# Designing a minibinder against a DUF1543 domain-containing protein

The target is a DUF1543 domain-containing protein from Pseudomonadota.

Target sequence: MPKLHMFYLGGNAGRSNIEVHDIQFAVCDNYREAVPALKAAWFGDADKIHIDGWQIVEWADGYDIAVSETPKTKMPSEHAPRLYFANVGGYRAGQLAEAHAFGLFAAATPAEAKQKALQTLLTDSYVQQHKDNLKDVDNLLALDRIGNFHIRLTPNPHGKPAEIGFQGYLPI

Starting binder sequence: MTEEEKERLRRNAPIIKAQYRQMSPGEQKRFRKELRQAAQESMLQGEYEDLVFLNKLYYFIVYKR

Predicted starting complex, target first:
Amino acid sequence: MPKLHMFYLGGNAGRSNIEVHDIQFAVCDNYREAVPALKAAWFGDADKIHIDGWQIVEWADGYDIAVSETPKTKMPSEHAPRLYFANVGGYRAGQLAEAHAFGLFAAATPAEAKQKALQTLLTDSYVQQHKDNLKDVDNLLALDRIGNFHIRLTPNPHGKPAEIGFQGYLPI
Amino acid sequence: MTEEEKERLRRNAPIIKAQYRQMSPGEQKRFRKELRQAAQESMLQGEYEDLVFLNKLYYFIVYKR
């Protein structure tokens, strides 16, 4: 049964001295099925891409997450939760590089998702000491459908995210 | 995207790149975000030919000298 995967990708872009990274999503039974889509989605140097990790997305923010090829038969409520990916960036005192964190959130609106992301990600005291609003949502992505697969959320306030499925280095 | 739209963009890409280089940093950031969002939508829809095209366009405008 295919499942939603969150892939952490790495590589180079434009002769960078520091690797660039991205998060991409695919519905698959195993990572090899996703490789063509991940390569297509890569924005950097075409010969410099690797999978650094992936995690099966089965629960986030109080909801179980499933995929279905069956289209929705009911009109969605404007209050129905949607799955969002959010990336937040900010600075810690004494650190040269901007810190980044990302997560998955269930929310009815983009504004609610952004608020949850800011309240949940990069919450350590060092980031909050910056007076210039140096913590912000860098990117927000609604995950309603991936290809022919529809993302479905079912309330489960007592769940937890699945363990990391892979963490390493897989050139593709 | 239609093949006609892709061909028009391919033909105009050098002009778009030149315009991008004249943008302020804030305008450049907005341009990059909008193009990346279009690519991400193609990824989520499974439109991989569009995705490859948009990512090559992004690389040409943003990274290629």

Every structure and outcome here is a computed prediction, and none has been tested in the laboratory.

## 1. Gln22 to Arg

Problem: Gln22, in the binder's first helix, makes no lasting contact with the target. What happens to binding when it becomes Arg?

Solution: Predicted binding stays about level. Arg22 does not engage the target either, so the added charge probably sits too far away to matter. The starting sequence remains the working design.

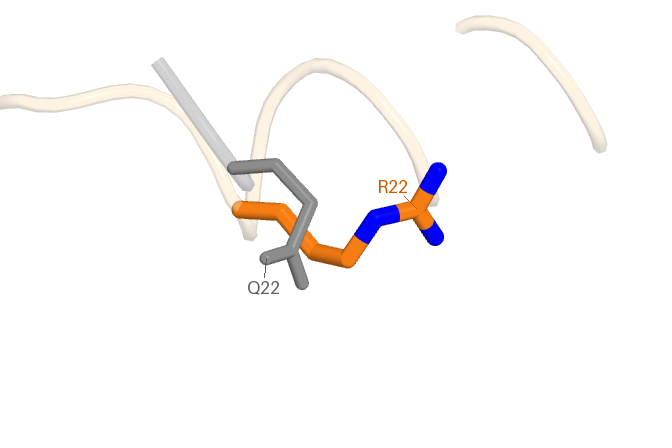
Binder Gln22 to Arg, with the old side chain gray and the new one orange; target residues, blue in other close-ups, are too distant to appear. Dashes in these pictures mark polar contacts in a single prediction; the description keeps to bonds found in a majority of the models.

## 2. Asn55 to His

Problem: Asn55, in the binder's third helix, hydrogen-bonds to the backbone of target Ala40 and Ala41. Is His here an upgrade or a downgrade?

Solution: A large predicted downgrade. The mutant cannot be placed reliably on the target. A small amide suits close approach to a backbone, and the bulkier ring probably cannot reproduce that geometry. Asn55 stays.

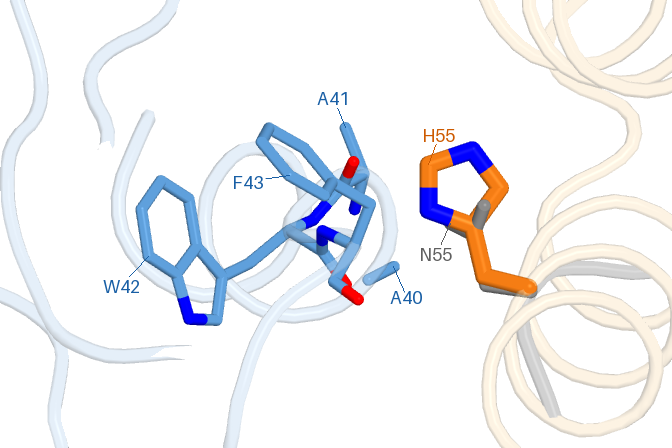
Binder Asn55 to His, beside target Ala40, Ala41, Trp42 and Phe43.

## 3. Arg36 to Gln and Tyr58 to Glu

Problem: Arg36, in the binder's second helix, forms a salt bridge with target Asp22. Both it and binder Tyr58, in the third helix, lie against target Phe43. How does predicted affinity change with Gln36 and Glu58?

Solution: It falls steeply, and no dependable binding arrangement emerges. Losing the charge pair and uncovering the target's aromatic ring could each be costly, but this mutant cannot separate them. Neither substitution is kept.

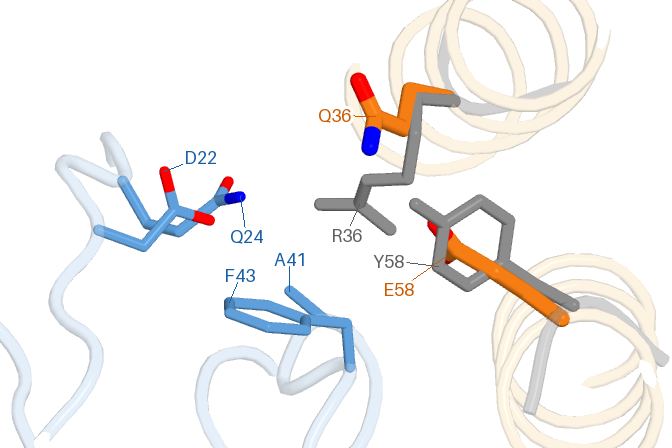
Binder Arg36 to Gln and Tyr58 to Glu, with target Asp22, Gln24, Ala41 and Phe43.

## 4. Lys56 to Arg

Problem: Lys56, in the binder's third helix, has no consistent partner on the target. What happens to binding with Arg in its place?

Solution: Binding is predicted to improve. Arg56 only grazes target Ala46, but binder Asn55 now rests against target Trp42 and Phe43, and binder Tyr63 also reaches that Phe43. Binder Arg65 no longer sits close to the like charge of target Arg15. The benefit may therefore come from better seating of the whole helix. Arg56 joins the working design.

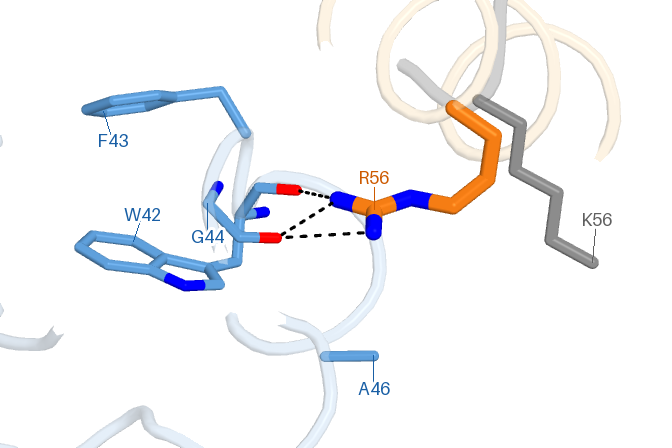
Binder Lys56 to Arg, near target Trp42, Phe43, Gly44 and Ala46.

## 5. Tyr48 to Ile and Tyr59 to Gln

Problem: In the binder's third helix, Tyr48 touches target Ala37, while Tyr59 covers target Gly44 and Asp45 and hydrogen-bonds to the latter. Is a mutant with Ile48 and Gln59 an upgrade or a downgrade?

Solution: A severe downgrade is predicted, with the binder's position left uncertain. The flat rings probably supply surface that the replacements lack, though we cannot apportion the loss between them. Both tyrosines stay.

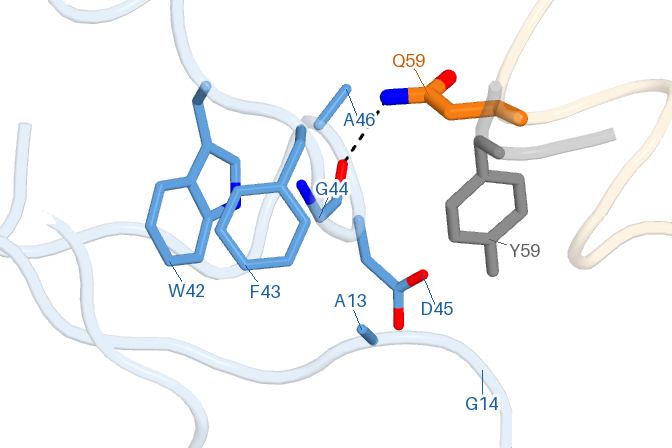
Binder Tyr59 to Gln, with target Ala13, Gly14 and Trp42 through Ala46.

## 6. Met43 to Tyr

Problem: Met43, in the binder's second helix, nestles among target Gln24, Ala37 and Ala41. How does predicted affinity respond to Tyr?

Solution: It holds roughly steady. Tyr43 keeps those partners, reaches target Phe25 and hydrogen-bonds to its backbone, while binder Tyr63 picks up target Gly14. However, binder Tyr48, Val52 and Asn55 lose touch with target Ala37, Ala40 and Trp42, respectively. The gains and losses plausibly cancel, and Met43 is retained.

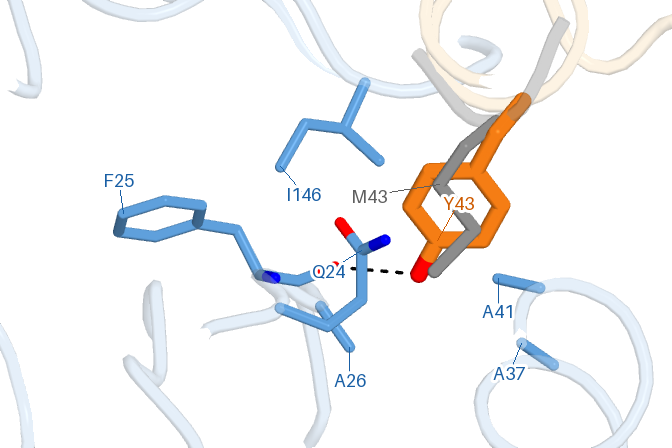
Binder Met43 to Tyr, among target Gln24, Phe25, Ala26, Ala37, Ala41 and Ile146.

## 7. Tyr63 to Phe

Problem: Tyr63, late in the binder's third helix, leans on target Ala13 and Phe43. What happens to binding when a change to Phe removes its hydroxyl?

Solution: Binding is expected to stay about level. Phe63 meets the same residues, suggesting that the ring does the work here. The working design keeps Tyr63.

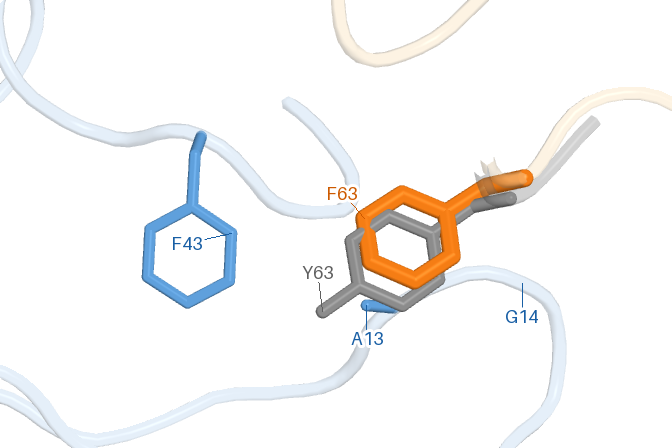
Binder Tyr63 to Phe, beside target Ala13, Gly14 and Phe43.

## 8. Gly46 to Lys

Problem: Gly46, in the loop between the binder's second and third helices, has no stable target contact. Is Lys an upgrade or a downgrade?

Solution: A predicted upgrade. Lys46 lies along target Ile146 and Gly147. No salt bridge appears, so its long hydrocarbon stem probably helps by covering surface that glycine cannot reach. The working design now carries Lys46 and Arg56.

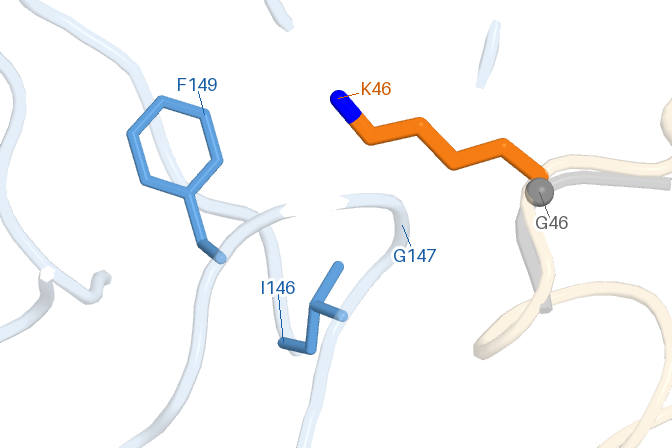
Binder Gly46 to Lys, with target Ile146, Gly147 and Phe149.

## 9. Tyr59 to Lys

Problem: Binder Tyr59 lies over target Gly44 and Asp45, hydrogen-bonding to the aspartate. How does predicted affinity change with a positively charged Lys?

Solution: It drops sharply, and the model finds no convincing complex. Lysine could in principle pair with the acid, but a flexible chain is probably a poor substitute for a ring spread over this target loop. Tyr59 stays.

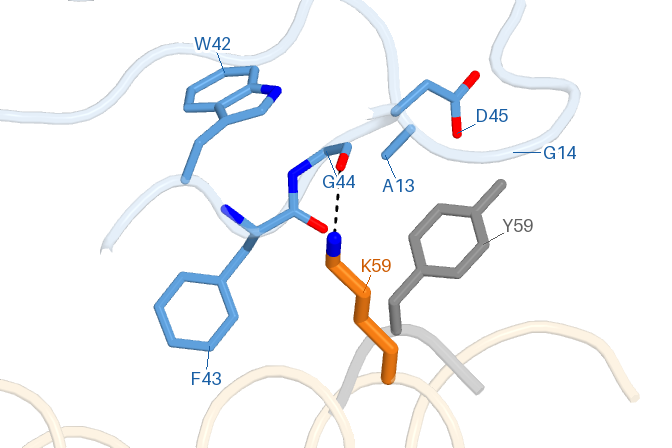
Binder Tyr59 to Lys, with target Ala13, Gly14 and Trp42 through Asp45.

## 10. Tyr48 to Trp

Problem: Binder Tyr48, early in the third helix, sits against Ala37 in a target helix. What happens to binding with Trp?

Solution: Predicted binding deteriorates greatly. Trp48 still touches target Ala37, so the contacts do not explain the loss. The larger ring may simply fit less comfortably. Tyr48 stays.

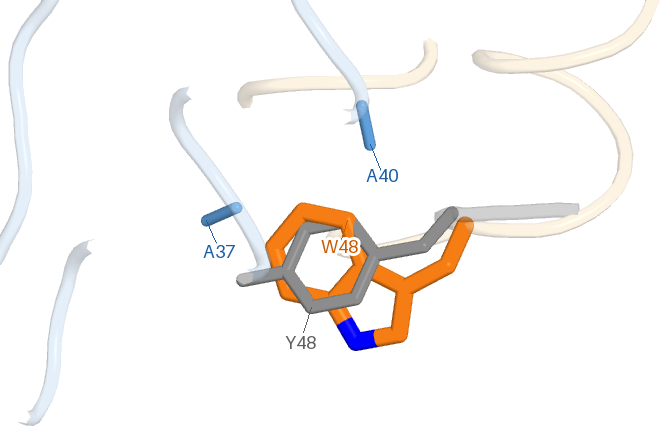
Binder Tyr48 to Trp, beside target Ala37 and Ala40.

## 11. Tyr59 to His

Problem: Consider again binder Tyr59, with its ring on target Gly44 and Asp45 and its hydrogen bond to that aspartate. Is His an upgrade or a downgrade?

Solution: A major downgrade in predicted binding. His59 keeps the hydrogen bond and the glycine contact but no longer rests against target Asp45. Binder Arg36 leaves target Phe43, and binder Arg56 loses a hydrogen bond that it makes in the working design to the backbone of target Trp42. A new salt bridge from binder Lys29 to target Asp138 does not compensate. Tyrosine's size seems to matter beyond its hydrogen bond, and it stays.

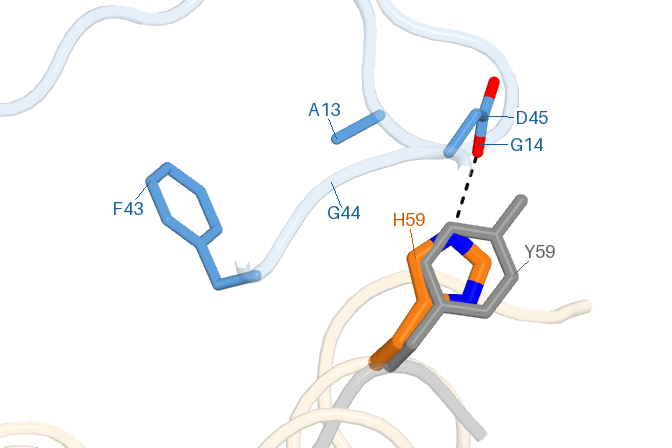
Binder Tyr59 to His, with target Ala13, Gly14, Phe43, Gly44 and Asp45.

## 12. Gln40 to Asp

Problem: Gln40, in the binder's second helix, hydrogen-bonds to target Gln24 and touches target Leu141. What does Asp do to predicted affinity?

Solution: It falls a long way. Asp40 keeps the leucine contact but loses the hydrogen bond, probably because it is too short. Binder Arg36 also slips off target Phe43, and binder Arg56 releases the backbone of target Trp42 and Gly44. Gln40 stays.

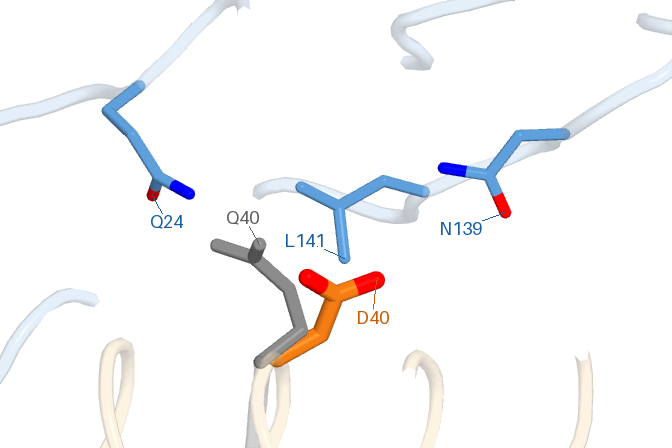
Binder Gln40 to Asp, near target Gln24, Asn139 and Leu141.

## 13. Met43 to Tyr, with Lys46 present

Problem: Binder Met43 still contacts target Gln24, Ala37 and Ala41, but the working design has acquired Lys46 since mutant 6. What happens to binding with Tyr43 now?

Solution: Modelled binding deteriorates markedly. Tyr43 again adds target Phe25 and a hydrogen bond to its backbone, and binder Lys29 pairs with target Asp138. Yet binder Val52 loses target Ala40, and binder Asn55 loses target Trp42 and Phe43. The ring may disturb the third helix, although the contacts leave unclear why it costs so much more in this background. Met43 is retained.

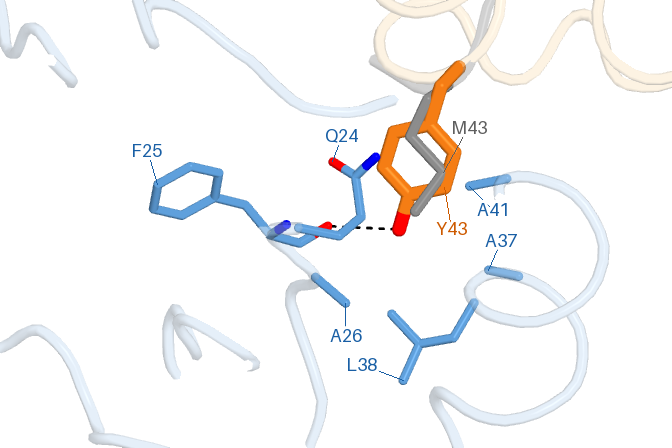
Binder Met43 to Tyr, among target Gln24, Phe25, Ala26, Ala37, Leu38 and Ala41.

## 14. Lys46 to Thr

Problem: Lys46, in the binder's loop, runs along target Ile146 and Gly147. Is Thr an upgrade or a downgrade?

Solution: The prediction is a large downgrade. Thr46 reaches only target Gly147, and the binder shifts on the target. Like the earlier comparison with glycine, this suggests that the position needs enough length to meet the isoleucine. Lys46 stays.

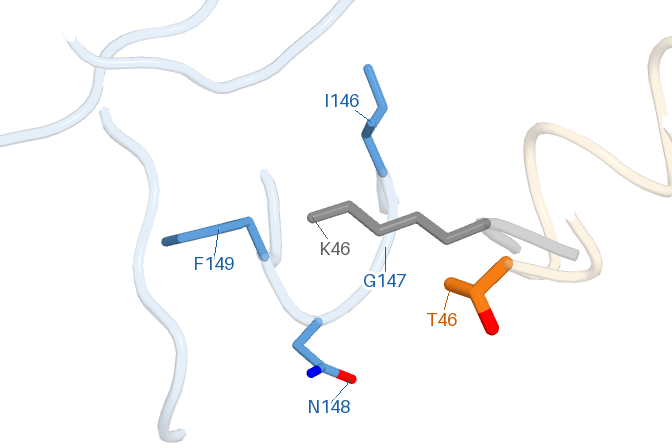
Binder Lys46 to Thr, with target Ile146, Gly147, Asn148 and Phe149.

## 15. Asn55 to Phe and Arg56 to Tyr

Problem: Binder Asn55 hydrogen-bonds to the target backbone at Ala40 and Ala41 and touches target Trp42 and Phe43. Binder Arg56 hydrogen-bonds to the target backbone at Trp42 and Gly44. How does predicted affinity change with Phe55 and Tyr56?

Solution: It plunges, leaving no trustworthy placement of the binder. Bulky rings probably cannot satisfy this stretch of backbone as the amide and guanidinium groups do. That fits the His55 result, though the share of each substitution is unknown. Both are dropped.

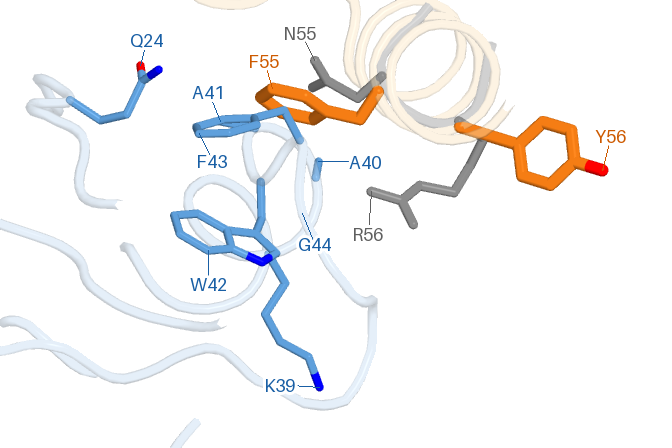
Binder Asn55 to Phe and Arg56 to Tyr, overlaid on the earlier design's pose, with target Gln24 and Lys39 through Gly44.

## 16. Gln40 to Asn and Arg56 to Leu

Problem: Binder Gln40 hydrogen-bonds to target Gln24 and touches target Leu141, while binder Arg56 holds the backbone of target Trp42 and Gly44. What happens to binding with Asn40 and Leu56?

Solution: Binding is predicted to weaken greatly. Asn40 keeps only the leucine contact, and Leu56 finds no regular partner. Binder Arg36 and Tyr58 lose target Phe43. Binder Tyr59 trades target Gly44 for a hydrogen bond to the backbone of target Gly14, and binder Tyr48 gains target Ala40. Like Asp, Asn seems too short at position 40, but losing the arginine may also contribute. Neither substitution is kept.

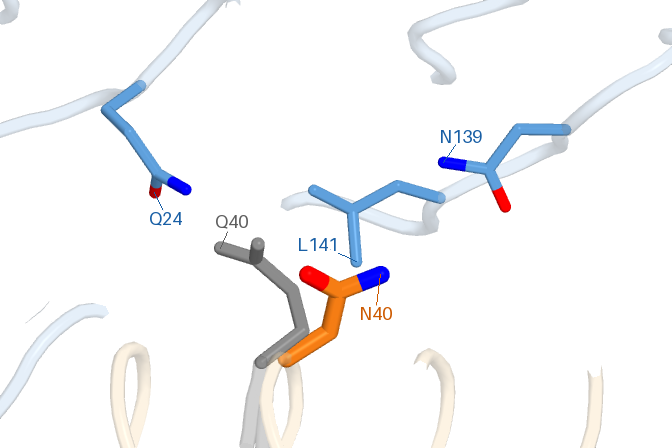
Binder Gln40 to Asn, near target Gln24, Asn139 and Leu141.

## 17. Leu51 to Ala

Problem: Leu51, in the binder's third helix, covers target Ala40 and Ala41. Is Ala an upgrade or a downgrade?

Solution: Neither; the prediction is a sideways move. Ala51 only brushes target Ala40, but binder Met43 and Tyr48 now reach that residue, while binder Leu44 loses target Ile146. Neighbors apparently make up for the missing bulk. The working design is unchanged.

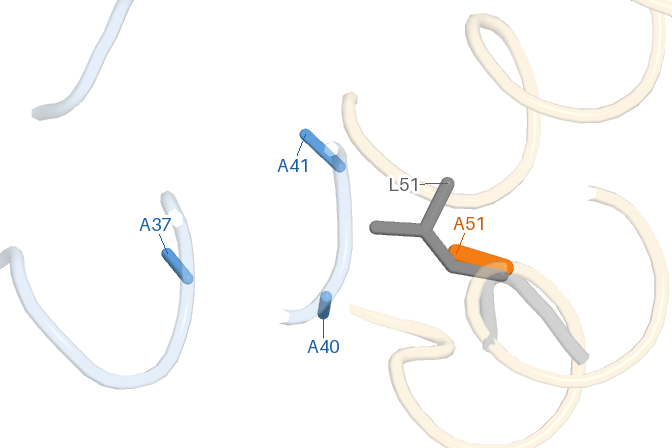
Binder Leu51 to Ala, beside target Ala37, Ala40 and Ala41.

## 18. Met43 to Tyr and Leu51 to Thr

Problem: Binder Met43 touches target Gln24, Ala37 and Ala41, and binder Leu51 touches target Ala40 and Ala41. How does predicted affinity change with Tyr43 and Thr51 together?

Solution: It rises. Tyr43 keeps methionine's partners and adds target Phe25, including the backbone hydrogen bond. Binder Thr51 and Tyr48 both meet target Ala40, and this time binder Val52 and Asn55 keep their contacts. Since Tyr43 alone does much worse in the same background, the smaller residue at 51 plausibly makes room for the ring. Thr51 is untested alone, so the gain belongs to the pair, and both enter the working design.

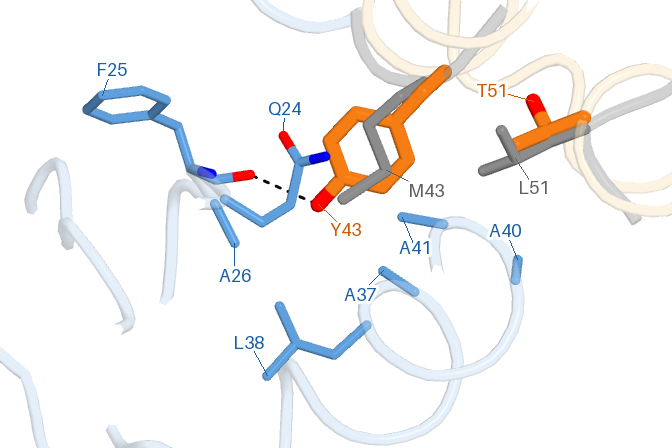
Binder Met43 to Tyr and Leu51 to Thr, with target Gln24, Phe25, Ala37, Ala40 and Ala41.

## 19. Arg65 to Gln

Problem: Arg65, at the binder's tail, has no persistent target contact in the working design. What happens to binding with Gln?

Solution: Computed binding stays about level. Gln65 just skims target Arg15. With the two arginines already apart, there is probably little repulsion left to relieve. Arg65 stays.

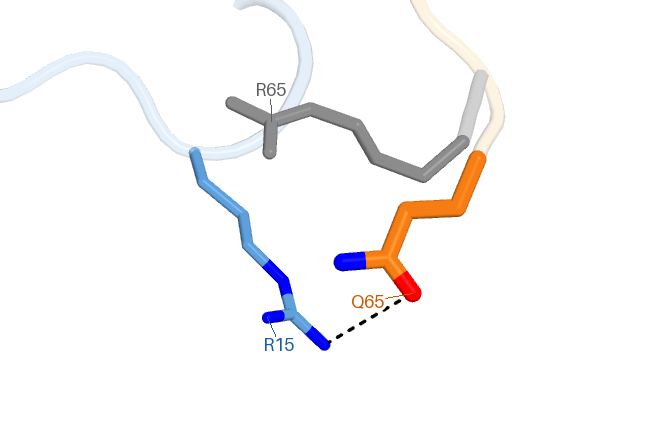
Binder Arg65 to Gln, near target Arg15.

## What this target wants from a binder

The best design overall is mutant 18, carrying Met43 to Tyr, Gly46 to Lys, Leu51 to Thr and Lys56 to Arg. It is predicted to bind far better than the start, and its interface is modelled with confidence.

Final binder sequence: MTEEEKERLRRNAPIIKAQYRQMSPGEQKRFRKELRQAAQESYLQKEYEDTVFLNRLYYFIVYKR

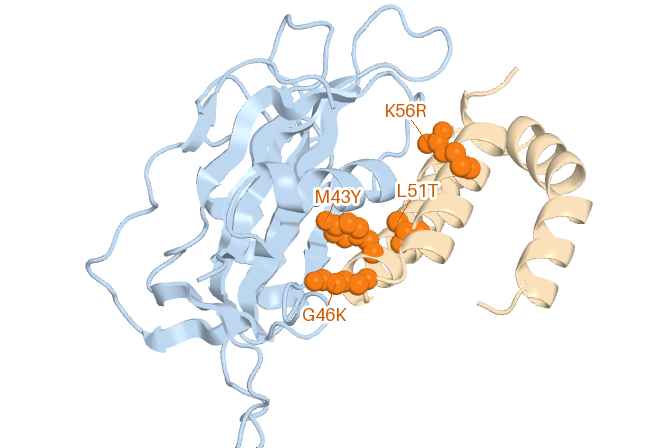
The whole final complex, with the target pale blue, the binder pale orange and side chains that differ from the start as orange spheres.

Along the target's stretch from Ala40 to Asp45, the predictions favor backbone hydrogen bonds flanked by aromatic rings. Binder Asn55 and Arg56 supply those bonds. Binder Tyr59 covers target Gly44 and Asp45, while binder Tyr58 and Tyr63 meet target Phe43, with Phe serving about equally at 63.

On the binder's second helix, they favor long polar side chains, with Arg36 reaching target Asp22 and Gln40 reaching target Gln24. Binder Lys29 pairs with target Asp138, but that bridge also appears in poorly faring mutants. Binder Leu44 and a long side chain at 46 cover target Ile146 and Gly147. Binder Tyr43 is favored only alongside the smaller Thr51, so these positions are best chosen together.

The predictions argue against shortening binder residues 40 or 46, enlarging Tyr48 or Asn55, or replacing Tyr59 with a smaller ring or a flexible chain. They favor new contacts that leave the existing interface in place.